Fitting an antibody to a CBS domain-containing protein

The site on this CBS domain-containing protein mixes greasy side chains with charged loops and exposed backbone. A binder has to cover the nonpolar parts without cutting polar groups off from water, unless it can offer them new partners. Here we compare variants of an antibody Fv facing that problem. All structures are predictions, and every effect on binding is judged from the computed interface rather than measured.

Target sequence: MIDQMVGDVMTRSVQTIPPETTACDVATLFADHDIGSAVVVDPETGEYIGIVTASDIMRQVAAGADIEFVRVDAFLSTPLITTASTEDIHTAATLMKEHSIRRLPVTDDGDIVGILTTTDLTHYLPRLRNTILRGRNDLAAQ

Starting antibody: VH: QVQLVQSGAEVKKPGASVKVSCKAFGYTFTRYQMHWVRQAPGQGLEWVGWIGAKRGGTNYAQKFQGRVTMTRDTSISTAYMELSRLRSDDTAVYYCARLDFYFFSFDIWGQGTMVTVSS VL: DIQMTQSPSSVSASVGDRVTIACRASESNRLNFNWYQQRPGKAPQLLIYAASNLQSGVPSRFSGSGSGTDFTLTINSLQPEDFATYYCQQGNPRTTTFGGGTKLEIK

Computed backbone of the complex, before any changes:
């Protein structure tokens, strides 16, 4: 039985930006720090608004947007879906599937503490598969 | 070029109020939180709270709830912190500082405003 | 609430020495752990952001490291201008916390 919590698997390296950040500034930030996403936080409340990704920036470029001026709040559309660090990872993975999201912000008492990604789950899944395979091999040897 | 310039030193009696100003230069004021941090003589840094410059949303440290009011005037890019019912242990240098949301770091600080509360 | 425990509270060292200052958070850190230098009579200045990145203009003798709850600031080859108080800091979108400070005195 898998008993890992979101906090055990999640990426703790969370980058945040205000919603007024331009697409150009976000792209610069991503390139400078070799990252592919940032969490958008409302400076007036400190609350999570959404996520912007490198793909979102590329979509703006493809649409012919003026990336020096278009703001992330104009093109982010991620629902305000979060999970807790104490949540079971299978429950969190189901939530990500149900909402078709690849990056799930992790909040404790409203504070961002990490982000759970499909990459995090992918790295966890090989460890889970190895545990199951060893269990099956042990049963077969009996 | 980017800087924060604060109002001058204040001397107050216990029970009075003080209002410190912090004017921002060289950046888009409404995109950031402005934080206030104080430092009593010989002591460490103590976080007071913040104001969101665009809509005036605030969050105060529990110690200051009910005594501090933060406001701003976006037409002059200026944040204010008012502390009421002053006590002698409110004597401190009060700093404003801009929060860099990407790192949650204070990359720009005002020069500080000394507030002295004495009989 | 996150508490930041900083040690030592003061240290005396000579020019050229290596000095290490430690900071521990009461809960797991987000990567946004920062260090500040405050010279006497001056406002604090950002020294290191995101645990290990030097702010623009900071000499390379400064370095930061750490992860989880334990972080360090190191000054290699201490200079006279490094006489100051150093603060660690951790924040989230709603609150921030400073360490108690480490006063560095130059012999």
């Amino acid at each position: 039985m898998i008993d890992q919590m979101v906090g055990d698997v999640m990426t703790r390296s969370v980058q945040t930006i205000p919603p007024e950040t331009t697409a150009c500034d976000v792209a610069t930030l991503f390139a400078d720090h070799d990252i592919g996403s940032a969490v958008v936080v409302d400076p007036e409340t400190g609350e999570y608004i959404g996520i912007v990704t490198a793909s979102d920036i590329m979509r703006q470029v493809a649409a012919g947007a003026d990336i020096e001026f278009v703001r992330v709040d104009a093109f982010l559309s991620t629902p305000l879906i979060t999970t807790a660090s104490t949540e079971d990872i299978h429950t969190a993975a189901t939530l990500m599937k149900e909402h078709s999201i690849r990056r799930l912000p992790v909040t404790d008492d409203g504070d961002i503490v990490g982000i759970l990604t499909t990459t995090d789950l992918t790295h966890y899944l090989p460890r889970l598969r190895n545990t199951i395979l060893r269990g099956r091999n042990d049963l077969a040897a009996q | 070029q980017v800087q924060l310039v604060q109002s001058g030193a204040e001397v107050k009696k216990p029970g009075a109020s003080v209002k410190v100003s912090c004017k921002a230069f060289g950046y888009t004021f409404t995109r950031y939180q402005m934080h206030w941090v104080r430092q009593a003589p010989g002591q460490g840094l103590e976080w007071v709270g913040w104001i969101g410059a665009k809509r005036g949303g605030t969050n105060y440290a529990q110690k200051f709830q009910g005594r501090v009011t933060m406001t701003r005037d976006t037409s002059i890019s200026t944040a204010y912190m008012e502390l009421s019912r002053l006590r002698s242990d409110d004597t401190a240098v009060y700093y404003c500082a801009r929060l860099d949301f990407y790192f949650f770091s204070f990359d720009i600080w005002g020069q500080g405003t000394m507030v002295t509360v004495s009989s | 609430d996150i508490q930041m425990t900083q040690s030592p509270s003061s240290v005396s060292a000579s020019v050229g020495d290596r000095v290490t200052i430690a900071c521990r958070a009461s809960e797991s850190n987000r990567l946004n752990f920062n260090w500040y230098q405050q010279r006497p009579g001056k406002a604090p200045q950002l020294l290191i952001y995101a645990a290990s990145n030097l702010q623009s203009g900071v000499p390379s003798r400064f370095s930061g490291s750490g992860s989880g709850t334990d972080f360090t600031l190191t000054i290699n080859s201490l200079q006279p201008e490094d006489f100051a108080t150093y603060y660690c800091q951790q924040g989230n979108p709603r609150t921030t916390t400073f360490g108690g400070g480490t006063k560095l005195e130059i012999k």

Numbering runs sequentially along each chain, and heavy-chain and light-chain residues always belong to the antibody. Each trial modifies the running best, initially the starting design.

Trial 1 is heavy-chain Y102F, a variant predicted to bind more strongly than the running best. In CDR-H3, the tyrosine hydrogen-bonds to target Gln15 and lies against Gln15, Leu29, His33 and Ile35. Phenylalanine gives up the hydrogen bond, keeps those neighbors and adds target Ile17. This largely nonpolar patch seems to prefer a ring with no hydroxyl to bury. The substitution is carried forward.

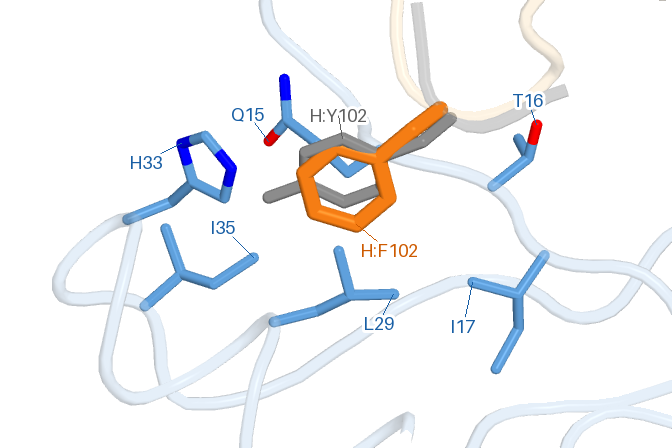
Heavy-chain Y102F beside target Gln15, Ile17, Leu29, His33 and Ile35, with the old side chain gray, the new one orange and target residues blue. Each close-up shows one of several predicted models, with close polar atoms joined by dashes; the text follows the consensus of the predictions, so the two can differ.

Trial 2 combines heavy-chain F104L with light-chain N92D+R94Y, and the predicted hold on the target is looser. In CDR-L3, Tyr94 loses arginine's salt bridge to target Asp111, while Asp92 loses asparagine's faint contact with the same acid. Heavy-chain Leu104 only grazes target Thr16, where phenylalanine rested. Making the loop more negative near an aspartate is a plausible cost, though this trial cannot separate the substitutions. The set is dropped.

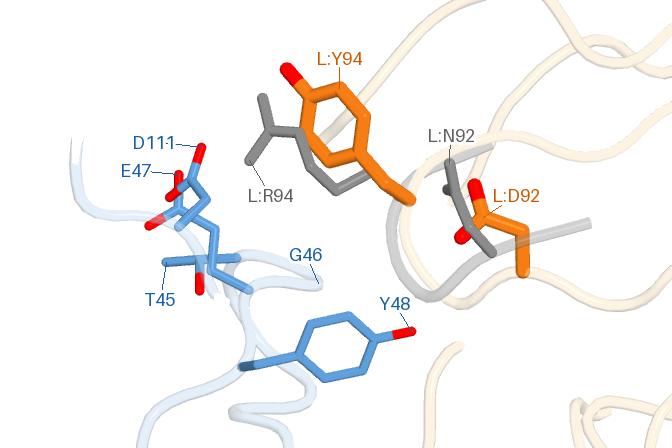
Light-chain N92D+R94Y with target Thr45, Gly46, Tyr48 and Asp111.

Under heavy-chain R31G, trial 3, modelled binding is essentially unaffected. This CDR-H1 arginine only brushes target Pro18 and Glu20, and glycine still brushes Pro18. The long side chain apparently contributes little, and the running best stands.

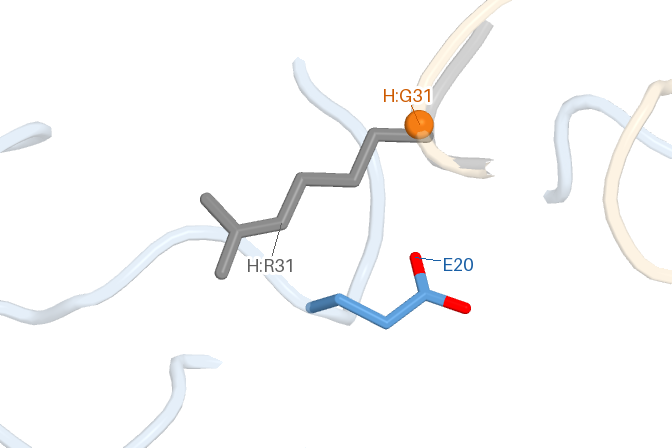
Heavy-chain R31G near target Glu20.

Trial 4, heavy-chain F102V, is expected to bind more weakly than the running best. Valine still meets target Gln15 and Leu29 but no longer reaches Ile17, His33 or Ile35. Being hydrophobic is probably not enough here: the side chain also has to span the patch. Phenylalanine stays.

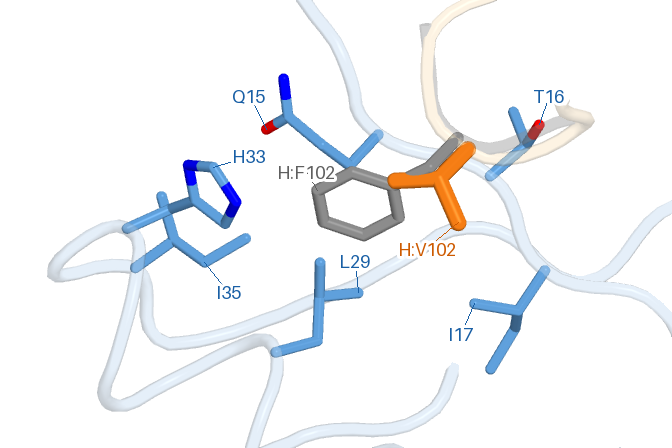
Heavy-chain F102V among target Gln15, Ile17, Leu29, His33 and Ile35.

With heavy-chain K54R in trial 5, the computed hold is neither firmer nor looser. The CDR-H2 lysine sits near target Arg71, a like charge, whereas arginine finds a salt bridge to target Glu20. Both hydrogen-bond through their backbone to target Glu44. The new charge pair may only repay the cost of shedding water, and it is not adopted.

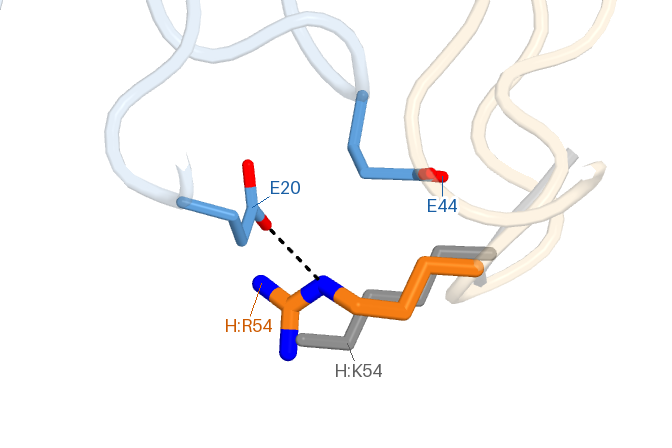
Heavy-chain K54R with target Glu20 and Glu44.

Under heavy-chain F101Y, trial 6, predicted binding is worse. This CDR-H3 phenylalanine nestles against target Thr16, Ile17, Val41 and Pro43. Tyrosine preserves the backbone hydrogen bond to Thr16, but its packing shrinks to Pro43. The added hydroxyl may be hard to accommodate among these mostly nonpolar neighbors, and the variant is set aside.

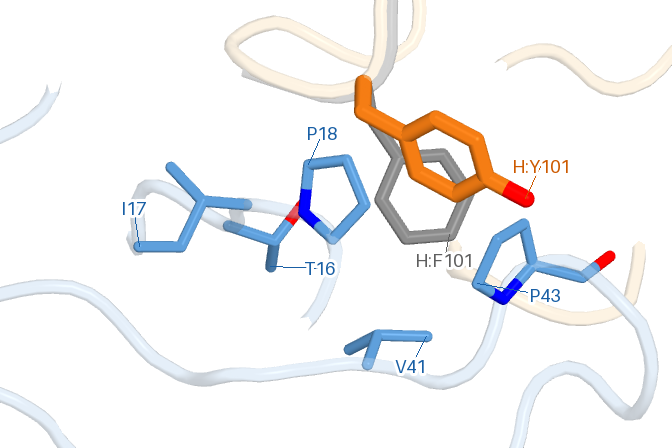
Heavy-chain F101Y beside target Thr16, Ile17, Val41 and Pro43.

Trial 7 joins heavy-chain G52Y+A53K to light-chain L31V and is predicted to weaken binding. Heavy-chain Tyr52 presses against target Pro43 and Glu44, which glycine only skimmed, and hydrogen-bonds to Glu20. Heavy-chain Arg31 and Arg55 gain salt bridges to target Asp25 and Glu44, respectively. However, heavy-chain positions 53, 54 and 55 lose their backbone hydrogen bonds to Glu44, and heavy-chain Trp50 leaves target Thr45. Light-chain Val31 keeps leucine's contacts. Disturbing the CDR-H2 backbone may outweigh the gains, although no substitution is isolated. None is kept.

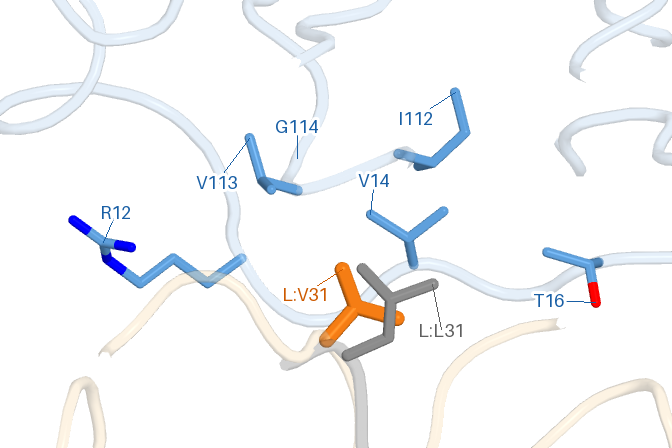
Light-chain L31V with target Val14, Ile112 and Val113.

Trial 8 is heavy-chain G52A+F101I+F102L, and its predicted hold is far looser than that of the running best. The variant cannot be placed reliably on the target, so there are no new contacts to interpret. Removing neighboring rings that covered target Ile17, Leu29, Val41 and their surroundings may be too much at once, but the blame cannot be divided. The running best is unchanged.

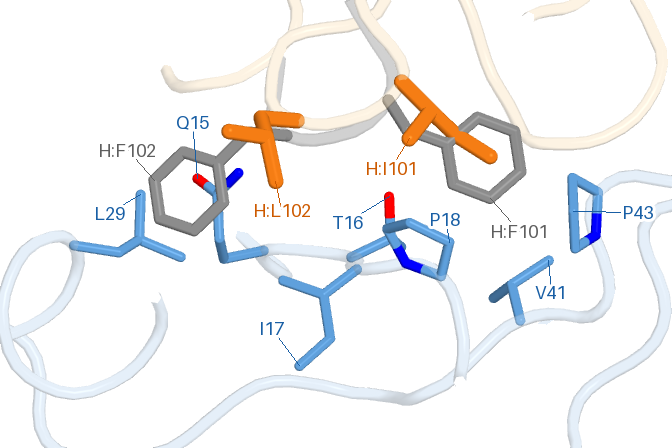
Heavy-chain F101I+F102L with target Gln15, Ile17, Leu29, Val41 and Pro43.

Under light-chain N29G, trial 9, computed binding is about the same. The CDR-L1 asparagine rests on target Val113, while glycine makes only glancing contact with Arg12, Ile112 and Val113. Next door, light-chain Arg30 gains a salt bridge to target Asp111, which may offset the loss. Asparagine is retained.

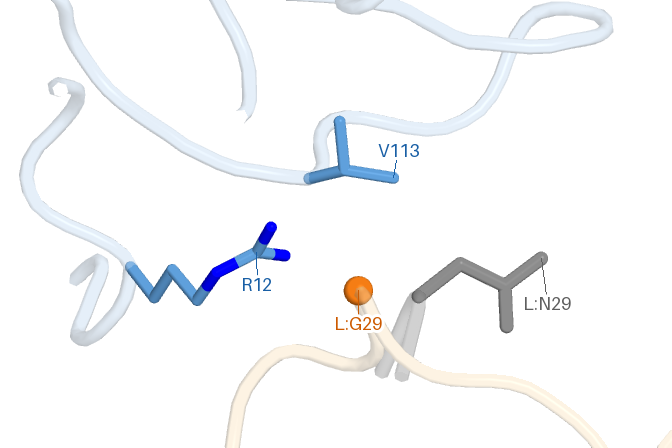
Light-chain N29G near target Arg12 and Val113.

Trial 10, heavy-chain G52I+R55W with light-chain S28G, is expected to bind far more weakly. It removes the heavy-chain arginine that pairs with target Asp42, adds bulk beside target Glu44, and alters a light-chain residue whose backbone bonds to target Arg12. No trustworthy arrangement of the complex emerges, so crowding in CDR-H2 is only a guess. The set is discarded.

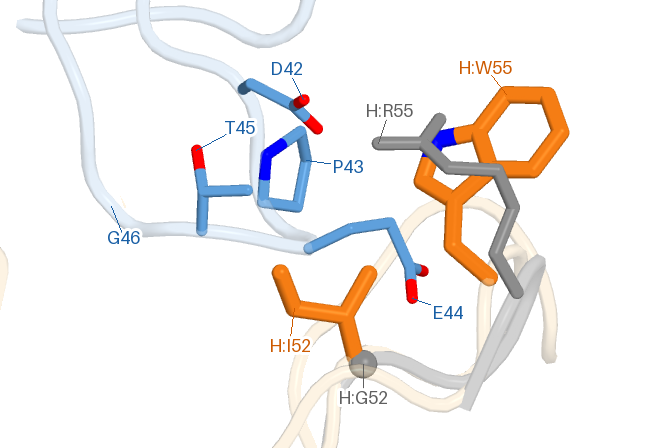
Heavy-chain G52I+R55W, laid onto the earlier design's pose, beside target Asp42, Pro43, Glu44 and Thr45.

With heavy-chain F101V in trial 11, the modelled hold is neither firmer nor looser. Valine keeps the backbone hydrogen bond to target Thr16 but loses the ring's packing. That suggests tyrosine's trouble in trial 6 comes from its extra size or polarity, since lost packing alone costs little here. Phenylalanine remains.

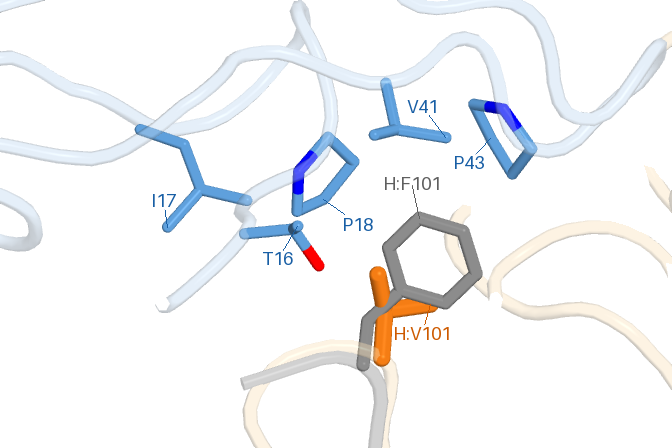
Heavy-chain F101V beside target Thr16, Ile17, Val41 and Pro43.

Under heavy-chain F104L alone, trial 12, predicted binding is better. Phenylalanine in this CDR-H3 position leans on target Thr16 and leucine hardly reaches it, so the contacts do not explain the gain. The result does point to the light-chain pair as the source of the loss in trial 2. This variant becomes the running best.

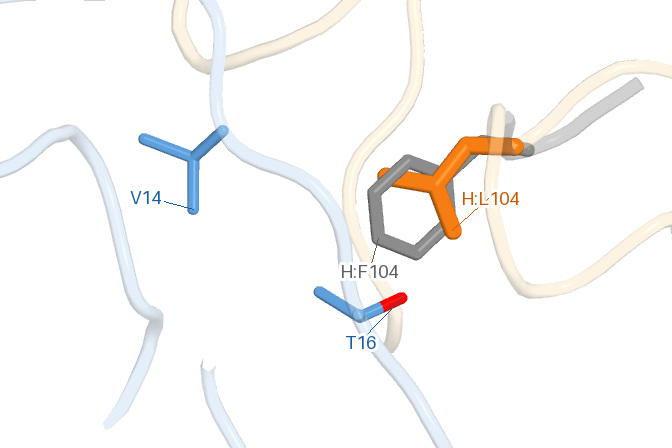
Heavy-chain F104L with target Val14 and Thr16.

Trial 13 brings together heavy-chain R31S+G52A and light-chain L31N, and is expected to bind more strongly than the running best. Heavy-chain Ser31 drops arginine's marginal contacts, while Ala52 settles against target Glu44. Light-chain Asn31 trades leucine's packing with target Val14, Ile112 and Val113 for contact with Arg12, including a hydrogen bond between backbones. Light-chain Arg30 takes over Val14 and Ile112, and heavy-chain Leu104 closes on target Thr16. Meanwhile, heavy-chain Gln33 and Trp50 lose packing with target Pro43, and heavy-chain Ala53 loses its bond to Glu44. A better-seated CDR-L1 could explain the gain, but the credit belongs to the group, which is carried forward.

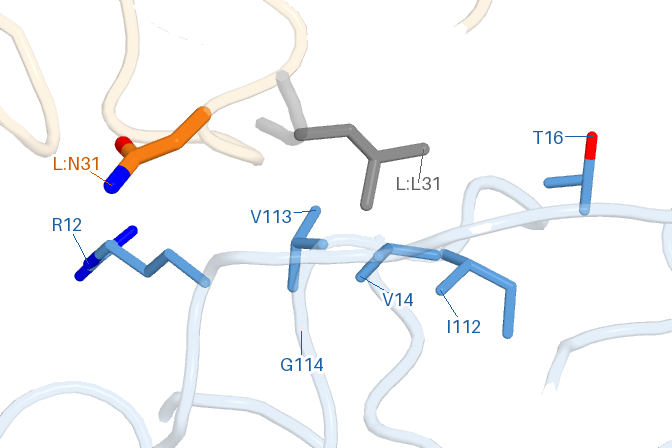
Light-chain L31N among target Arg12, Val14, Ile112 and Val113.

Trial 14 combines heavy-chain A52G+G57K with light-chain R30I, and the predicted hold is far looser. Light-chain Arg30 lies along target Val14, Ile112 and Val113, pairs with Asp111 and hydrogen-bonds to the Ile112 backbone. Isoleucine merely grazes target Arg12. Light-chain Asn92 and Arg94 also lose hydrogen bonds to target Asp111 and Gly110. In the heavy chain, Gly52 eases off target Glu44, but Lys57 adds packing there and positions 53 and 54 regain backbone bonds. The missing arginine is therefore the likeliest cause, though it is not tested alone. The variant is rejected.

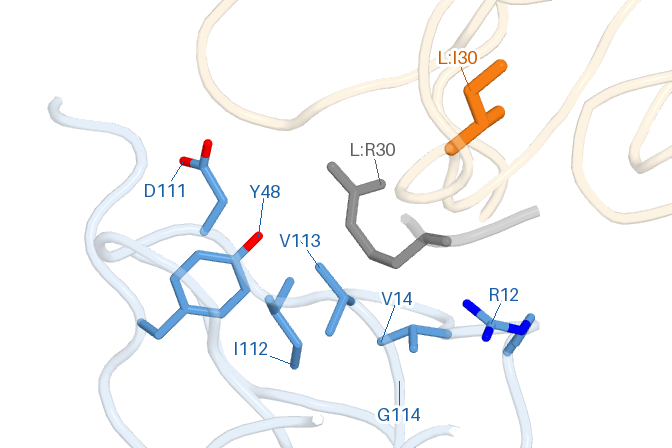
Light-chain R30I with target Arg12, Val14, Asp111, Ile112 and Val113.

Under light-chain N29L, trial 15, computed binding is worse. Asparagine contacts target Val113 and bonds through its backbone to Arg12, whereas leucine only skims Arg12. Light-chain Arg30 and Asn31 gain hydrogen bonds to the target Val14 backbone, but Arg30 loses its salt bridge to Asp111. Since glycine is tolerated here in an earlier background, leucine probably does harm by shifting the loop. Asparagine stays.

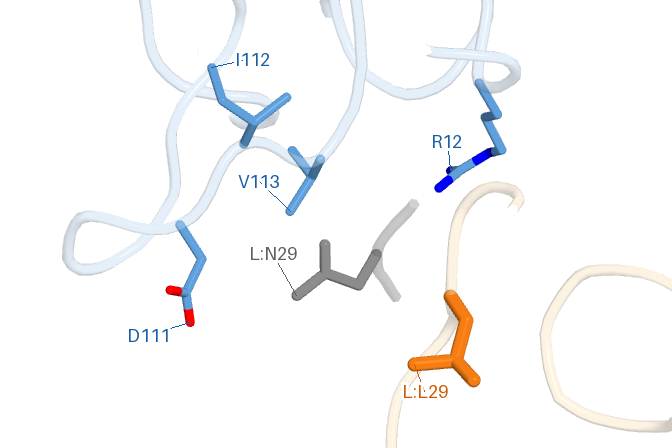
Light-chain N29L near target Arg12, Asp111, Ile112 and Val113.

The overall best is the trial 13 design, which carries heavy-chain R31S+G52A+Y102F+F104L and light-chain L31N. It is predicted to bind far better than the start, and its interface is modelled with confidence.

Final antibody: VH: QVQLVQSGAEVKKPGASVKVSCKAFGYTFTSYQMHWVRQAPGQGLEWVGWIAAKRGGTNYAQKFQGRVTMTRDTSISTAYMELSRLRSDDTAVYYCARLDFFFLSFDIWGQGTMVTVSS VL: DIQMTQSPSSVSASVGDRVTIACRASESNRNNFNWYQQRPGKAPQLLIYAASNLQSGVPSRFSGSGSGTDFTLTINSLQPEDFATYYCQQGNPRTTTFGGGTKLEIK

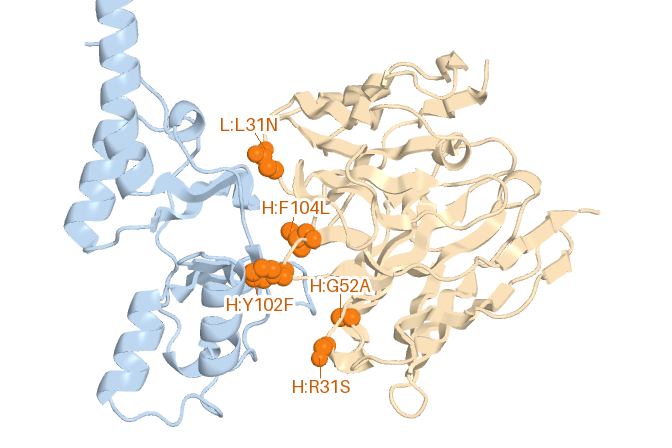
The whole final complex, with the target pale blue, the binder pale orange and side chains that differ from the start as orange spheres.

What does this target want from a binder? In CDR-H3, the predictions favor phenylalanine at heavy-chain 102, spanning target Ile17, Leu29, His33 and Ile35, over either tyrosine or valine. Heavy-chain 101 bonds through its backbone to target Thr16 and accepts phenylalanine or valine more readily than tyrosine, while heavy-chain 104 does better with leucine than phenylalanine. Around target Glu44, the predictions favor a CDR-H2 that offers backbone hydrogen bonds, with a small residue at heavy-chain 52. Bulky residues there appear only in poorer variants, although always alongside other substitutions.

On the light chain, the predictions favor arginine at 30, whose long stem and charged tip suit a nonpolar patch beside target Asp111. They also favor keeping Asn92 and Arg94 nearby, and Asn29 and Asn31 placed for backbone bonds to target Arg12. They argue against leucine at light-chain 29 and against making CDR-L3 more negative. An extra salt bridge is no guarantee of improvement, particularly when backbone hydrogen bonds are lost along the way.